The target was a bacterial type II toxin-antitoxin system RelE/ParE family toxin.

Target sequence: MPLYTYVASYRGSTCAVQGSYSNYKGFAPQALAQIPDGALPGLTPAIRKDLAKAWGEWEQVPELSRVWRISFKVGDHEMIVYAVETRS

Starting nanobody, numbered sequentially along the chain: DVQLVESGGGLVQPGGSLRLSCAASGRSISTYFMGWFRQAPGKEREFIGAISPSGIVTYYALSEKGRFTISRDNSKNTLYLQMNSLRPEDTAVYYCAALEEGQFPLGDADYWGQGTLVTVSS

Co-folded model of the target and the binder:
Amino acid sequence: MPLYTYVASYRGSTCAVQGSYSNYKGFAPQALAQIPDGALPGLTPAIRKDLAKAWGEWEQVPELSRVWRISFKVGDHEMIVYAVETRS
Amino acid sequence: DVQLVESGGGLVQPGGSLRLSCAASGRSISTYFMGWFRQAPGKEREFIGAISPSGIVTYYALSEKGRFTISRDNSKNTLYLQMNSLRPEDTAVYYCAALEEGQFPLGDADYWGQGTLVTVSS
Repeated sequence: MPLYTYVASYRGSTCAVQGSYSNYKGFAPQALAQIPDGALPGLTPAIRKDLAKAWGEWEQVPELSRVWRISFKVGDHEMIVYAVETRS
Repeated sequence: DVQLVESGGGLVQPGGSLRLSCAASGRSISTYFMGWFRQAPGKEREFIGAISPSGIVTYYALSEKGRFTISRDNSKNTLYLQMNSLRPEDTAVYYCAALEEGQFPLGDADYWGQGTLVTVSS
């Protein structure tokens, strides 16, 4: 299975997690669960639960190969996640 | 079960705004992910966006760039879509949908509304 790197940004904080999944959509719930408590301040258990089920349309970033992006509006803030296929 | 009825569609000029409502009955929607979809004549149904049960998390299709806002009022068992800066290409039948398990956007909703027509024309 390919190795993916997920870079998540929320409320001015950023973290990265990695995992092997069948495709780039492996962020929820699996890669999301690897984000340490406190790595993204304000990412409460309730928000995590919602995000685990809130898959939408990933955009392949136009100028980049093997890079996808999704965004969520979380309260008054935006959460942005990039998925990078780091190794096939 | 859950019955969904959209309202608020109509004719609006380009650049105008419209607020759609989706009234739910039969059961509370407070535990459901709710979503908006649209279907233009001769095209496939298109995902617009979704909102989590609590209303805290929303997400939108890539084609929608900040012109549309989804909200919900669980005390009124109602979902909303605020549409601003409307364009002729937004002309479509707009549907709300409810999903208890799984993921939006594609075709997996447990319940669908019958739709409300939005026409954007000068």

Nothing here was measured; the structures and the outcomes were all computed.

## Variant 1

Upon S52F/S54T/T58I in the binder's CDR2, the complex was predicted to form more readily. F52 gave up serine's hydrogen bond to target D50 but kept the packing and reached target A54 and F72, plausibly burying more nonpolar surface. T54 kept its hydrogen bond to target D50 and added packing and a backbone bond, while I58 preserved the main-chain pairing with target K73. Binder Y59 also shifted from target A54 and W55 toward E57 and I70. No replacement could take sole credit, and all three entered the template, the best design so far.

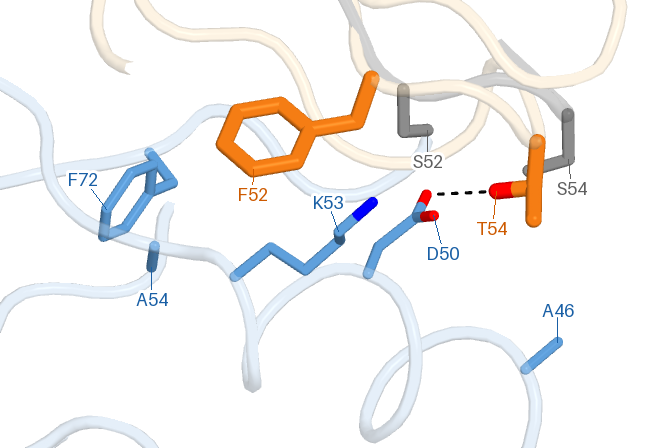
S52F and S54T near target D50, A54 and F72, with old side chains gray, new ones orange and target residues blue. Here and below, any dashes link polar atoms that lie close in one sampled model; the discussion ignores those that don't recur across predictions.

## Variant 2

The F52S/V57I variant was predicted to leave the nanobody far less able to bind. It gave no reliable complex. In the template, both residues lay against target D50 and F72, so removing the ring while enlarging its neighbour may have spoiled a shared fit.

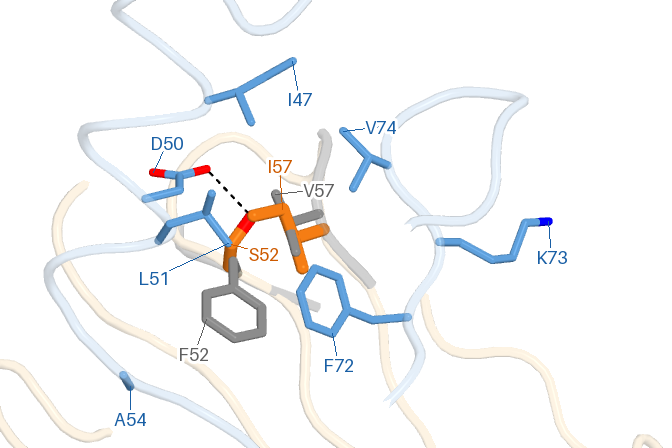
F52S and V57I beside target D50, L51, F72 and V74.

## Variant 3

With F33R/I58L, modelled binding went down sharply, and no convincing pose emerged. Binder F33 had rested on target K53, where arginine would bring like charges together. Binder I58 had bonded through its backbone, leaving leucine's effect unclear.

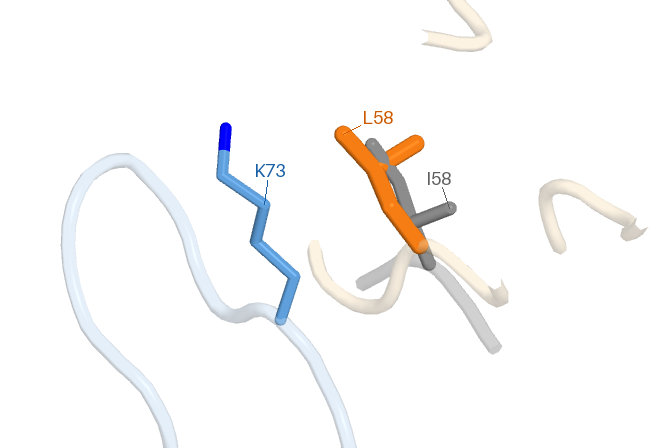
I58L beside target K73, laid onto the template's pose.

## Variant 4

For F52L/G102I, binding was expected to fall. L52 still met target D50 and A54 but lost target F72, suggesting that the ring's reach mattered. In CDR3, I102 only grazed target A54 and W55, and binder F104 took over from Q103 against target W55.

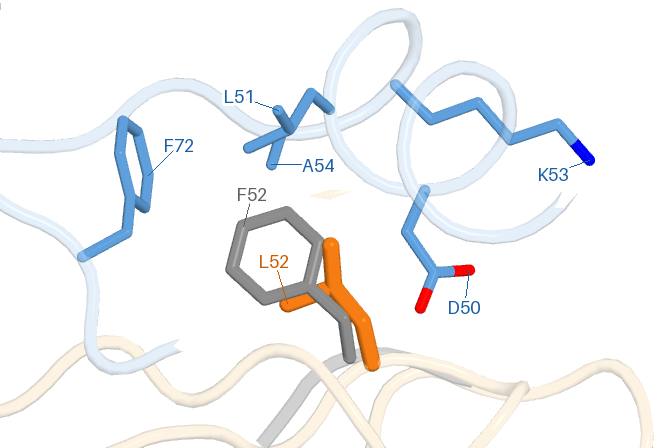
F52L among target D50, A54 and F72.

## Variant 5

The F52L/G55A variant looked like a far worse binder than the template in the prediction, and could not be placed reliably. Binder G55 had only brushed target D50, but glycine allows turn geometries that alanine resists, so loop strain may have compounded the loss of the ring.

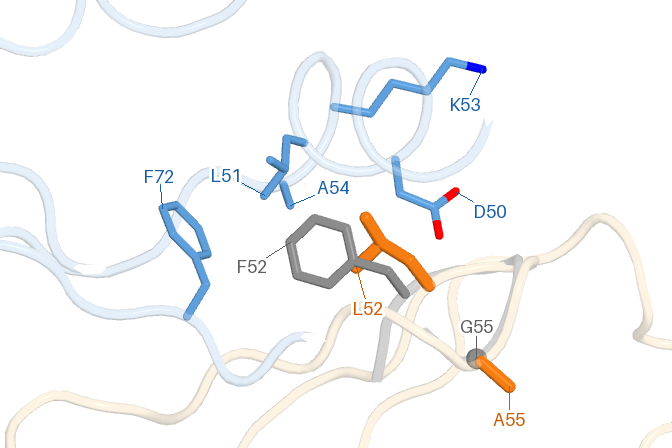
F52L and G55A near target D50, A54 and F72.

## Variant 6

With G55R/P105A/L106K in place, computed binding was far weaker, with no dependable pose. Binder P105 and L106 had both leaned on target E57. Lysine might have paired with that acid, but any benefit was apparently outweighed by disturbed packing or the loss of the CDR2 glycine.

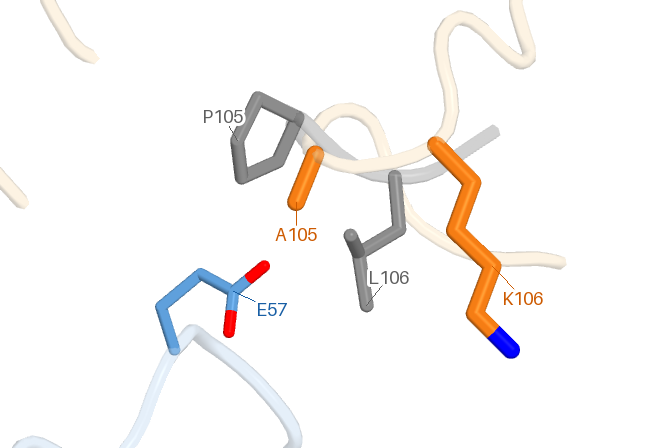
P105A and L106K beside target E57, laid onto the template's pose.

## Variant 7

Upon F52S/I56Y/I58T, the modelled complex formed less readily. S52 recovered its hydrogen bond to target D50 but surrendered target A54 and F72. Y56 and T58 kept their main-chain bonds to target G75 and K73, although Y56 no longer touched target I47. With strand pairing intact, lost nonpolar packing seemed the likely cost, alongside hydrogen bonds dropped by binder T54 and Y59.

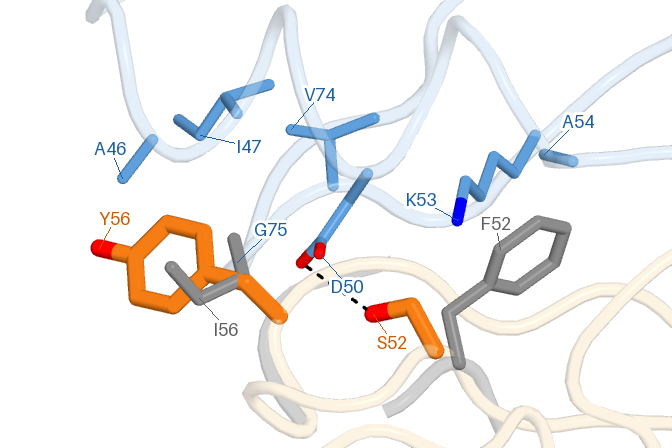
I56Y and F52S near target I47, D50, A54 and G75.

## Variant 8

The T54D/I58L/Y59I variant was predicted to be far less able to bind, and its position on the target was unresolved. Aspartate would put a negative charge beside target D50, where threonine had hydrogen-bonded. Isoleucine probably could not match the tyrosine's span across target G56, E57, I70 and F72.

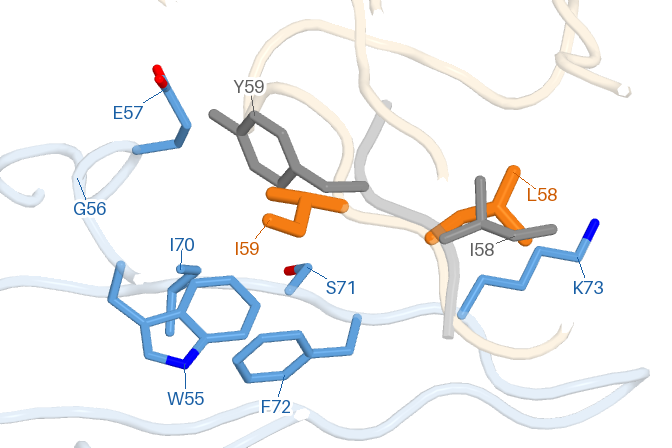
Y59I and I58L near target E57, I70, F72 and K73.

## Variant 9

With I56L/V57F/Q103M, predicted binding dropped steeply, leaving no trustworthy complex. Binder V57 had nestled among target D50, L51, F72 and V74, between helix and strand, where phenylalanine may have been too large. The other replacements altered side chains that had met target I47 and W55, so they could also have contributed.

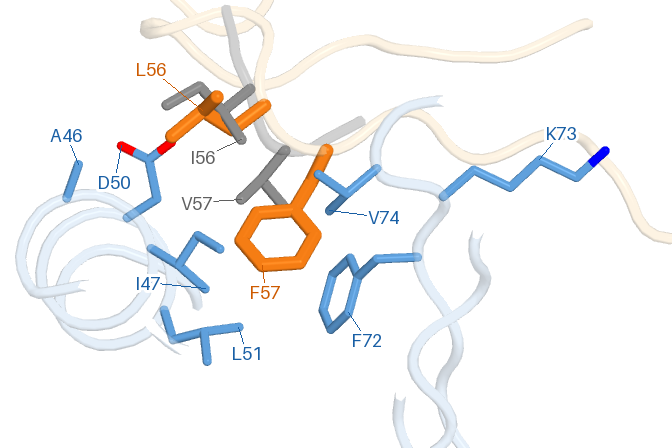
V57F and I56L among target I47, L51, F72 and V74.

## Variant 10

For S28T/F52S/I58T, the model expected binding to fall. Binder position 28 made no lasting contact either way, and T58 kept the backbone bond to target K73. S52 again traded target A54 and F72 for a hydrogen bond to D50. The missing ring was the simplest explanation, although binder T54 also lost its backbone bond and Y60 its packing on target K73.

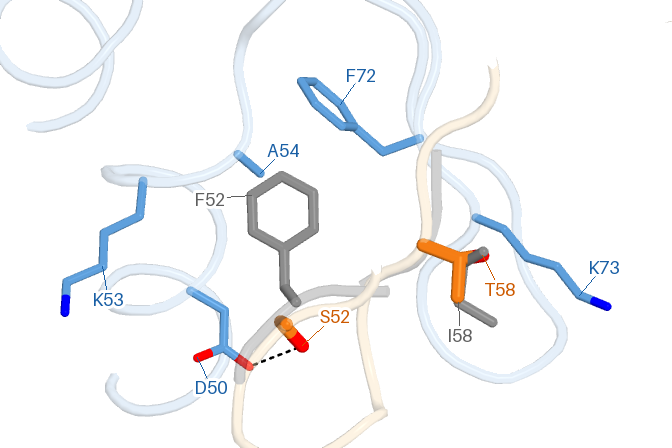
F52S and I58T near target D50, A54, F72 and K73.

## Variant 11

The V57A/E101R variant looked like a far worse binder when modelled, with no credible pose. Alanine probably underfilled the valine's place against target L51, F72 and V74. Binder E101 had only skimmed target K53, but reversing its charge could have introduced repulsion.

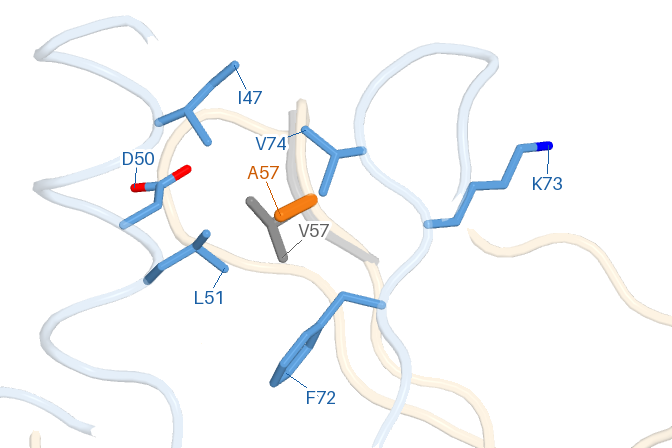
V57A among target D50, L51, F72 and V74.

## Variant 12

With F52N/T54Y in place, predicted binding was far weaker, and the nanobody found no clear placement. Asparagine offered a polar amide to nonpolar target A54 and F72, while tyrosine was probably too long to reproduce threonine's close hydrogen bonding with target D50.

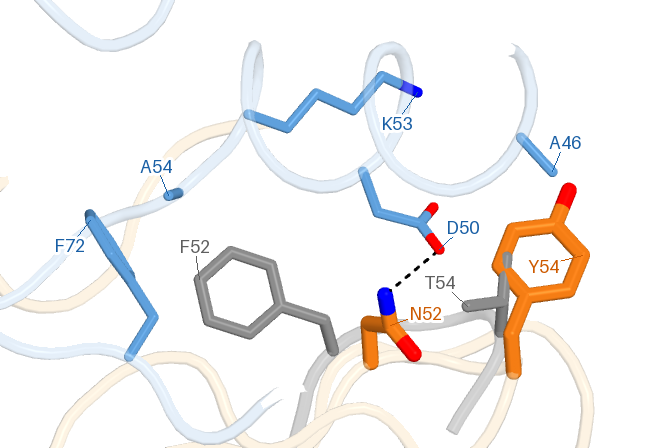
F52N and T54Y near target D50, A54 and F72.

## Variant 13

Upon T31N/F52S/Q103M, the complex was predicted to form far less readily, and its geometry was uncertain. Serine at binder position 52 had allowed a defined pose before, so the other replacements probably added to the damage. Binder Q103 had lain against target W55 whereas T31 had no stable partner, making Q103M the likelier suspect.

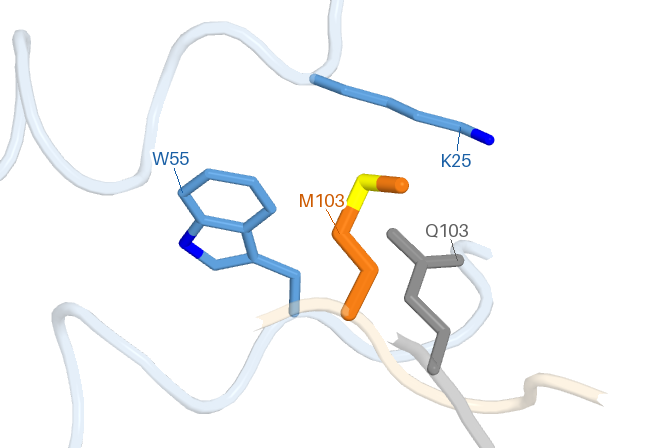
Q103M beside target K25 and W55.

## Variant 14

The F52L/E100D/F104P variant was computed to leave the nanobody far less able to bind. L52 again missed target F72, the shorter D100 lost a glancing contact with target K53, and P104 settled against target W55. These modest changes did not explain so large a fall; proline may have strained CDR3.

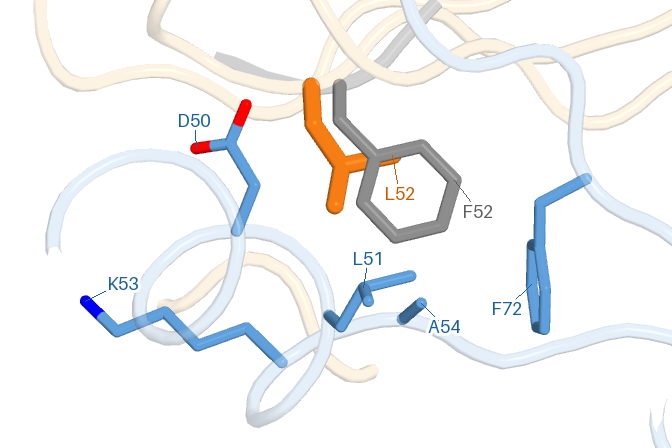
F52L beside target D50, L51, A54 and F72.

## Variant 15

With I56V/Y59F/F104Y, predicted binding stayed about level, so the template was kept. V56 retained its contacts with target I47 and G75, and Y104 packed against target W55. F59 preserved the ring's packing but lost the hydrogen bond to the backbone of target E57. Either that bond was worth little or the other replacements compensated.

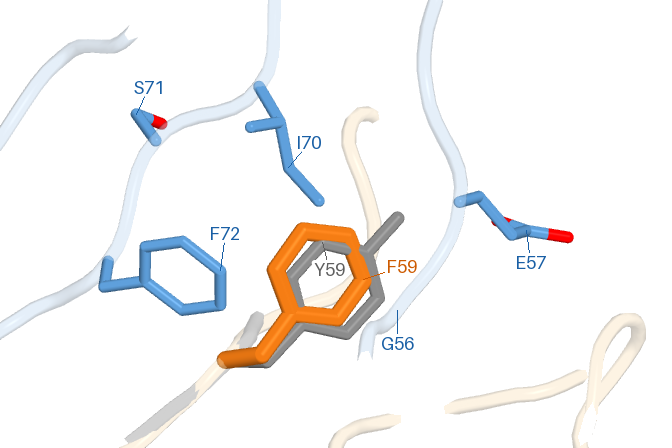
Y59F among target G56, E57, I70 and F72.

## Variant 16

For F33Y/Y59H, binding was expected to rise. Y33, in CDR1, left target K53 to pack on A54 and hydrogen-bond to the backbone of target W55. H59 still lay against target G56, I70 and F72, and bonded to the backbones of both target E57 and S71, as its two ring nitrogens could allow. Binder F52 also gained packing on target L51, and binder V57 a backbone bond to target D50. Satisfying exposed main-chain groups probably helped, and both replacements entered the template.

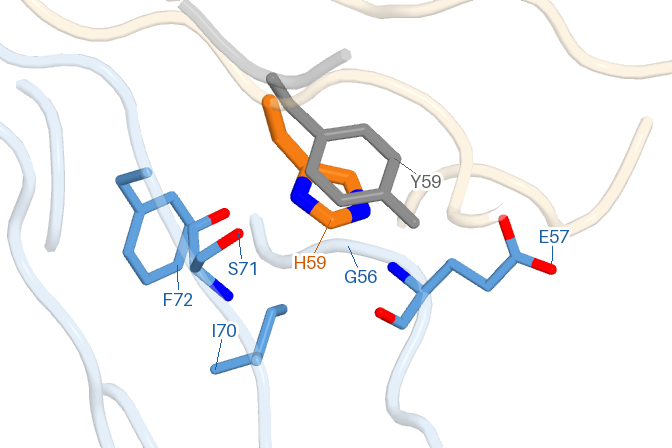
Y59H among target G56, E57, I70, S71 and F72.

## Variant 17

The P53S/H59Y variant looked like a far worse binder than the new template in the prediction. S53 exchanged proline's packing on target K53 for a hydrogen bond to target D50, and Y59 lost the bond to target S71. Tyrosine had served in earlier templates, so a loosened CDR2 turn may have added to the loss.

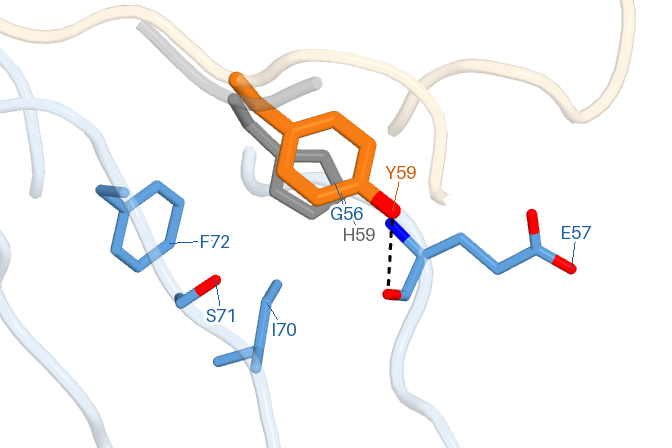
H59Y beside target E57, I70, S71 and F72.

## The final design and the target's preferences

Variant 16 was the best overall, carrying F33Y/S52F/S54T/T58I/Y59H. It was predicted to bind far better than the starting nanobody, with moderate confidence in its interface.

Final sequence: DVQLVESGGGLVQPGGSLRLSCAASGRSISTYYMGWFRQAPGKEREFIGAIFPTGIVIHYALSEKGRFTISRDNSKNTLYLQMNSLRPEDTAVYYCAALEEGQFPLGDADYWGQGTLVTVSS

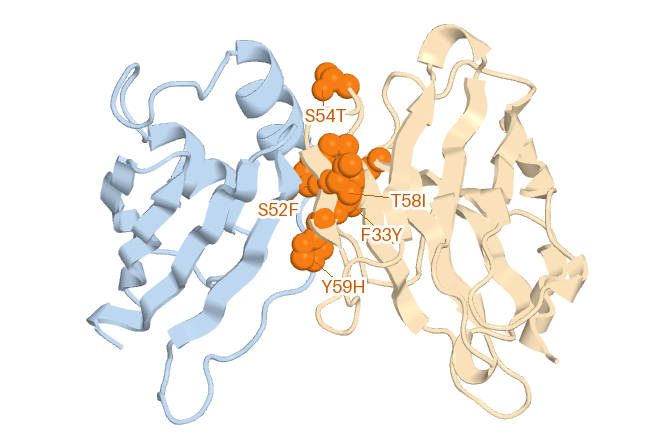
The final complex, with the target pale blue, the binder pale orange and side chains that differ from the start as orange spheres.

The predictions favored an interface carried by CDR2, with the backbones of binder residues 56 and 58 paired to target G75 and K73. Around that pairing they favored phenylalanine at 52 to reach target A54 and F72, valine at 57 between helix and strand, and isoleucine or valine at 56 against target I47. The preferred polar groups were a small hydroxyl side chain at binder position 54 for target D50, and tyrosine at 33 and histidine at 59, rings that both packed and bonded to the target's backbone.

Replacements always came in groups, so the cautions are inferences. The predictions argued against shrinking binder F52, resizing V57, replacing P53 or G55, putting bulk or an acid at 54, and bringing positive charge near target K53. No variant that altered CDR3 improved predicted binding.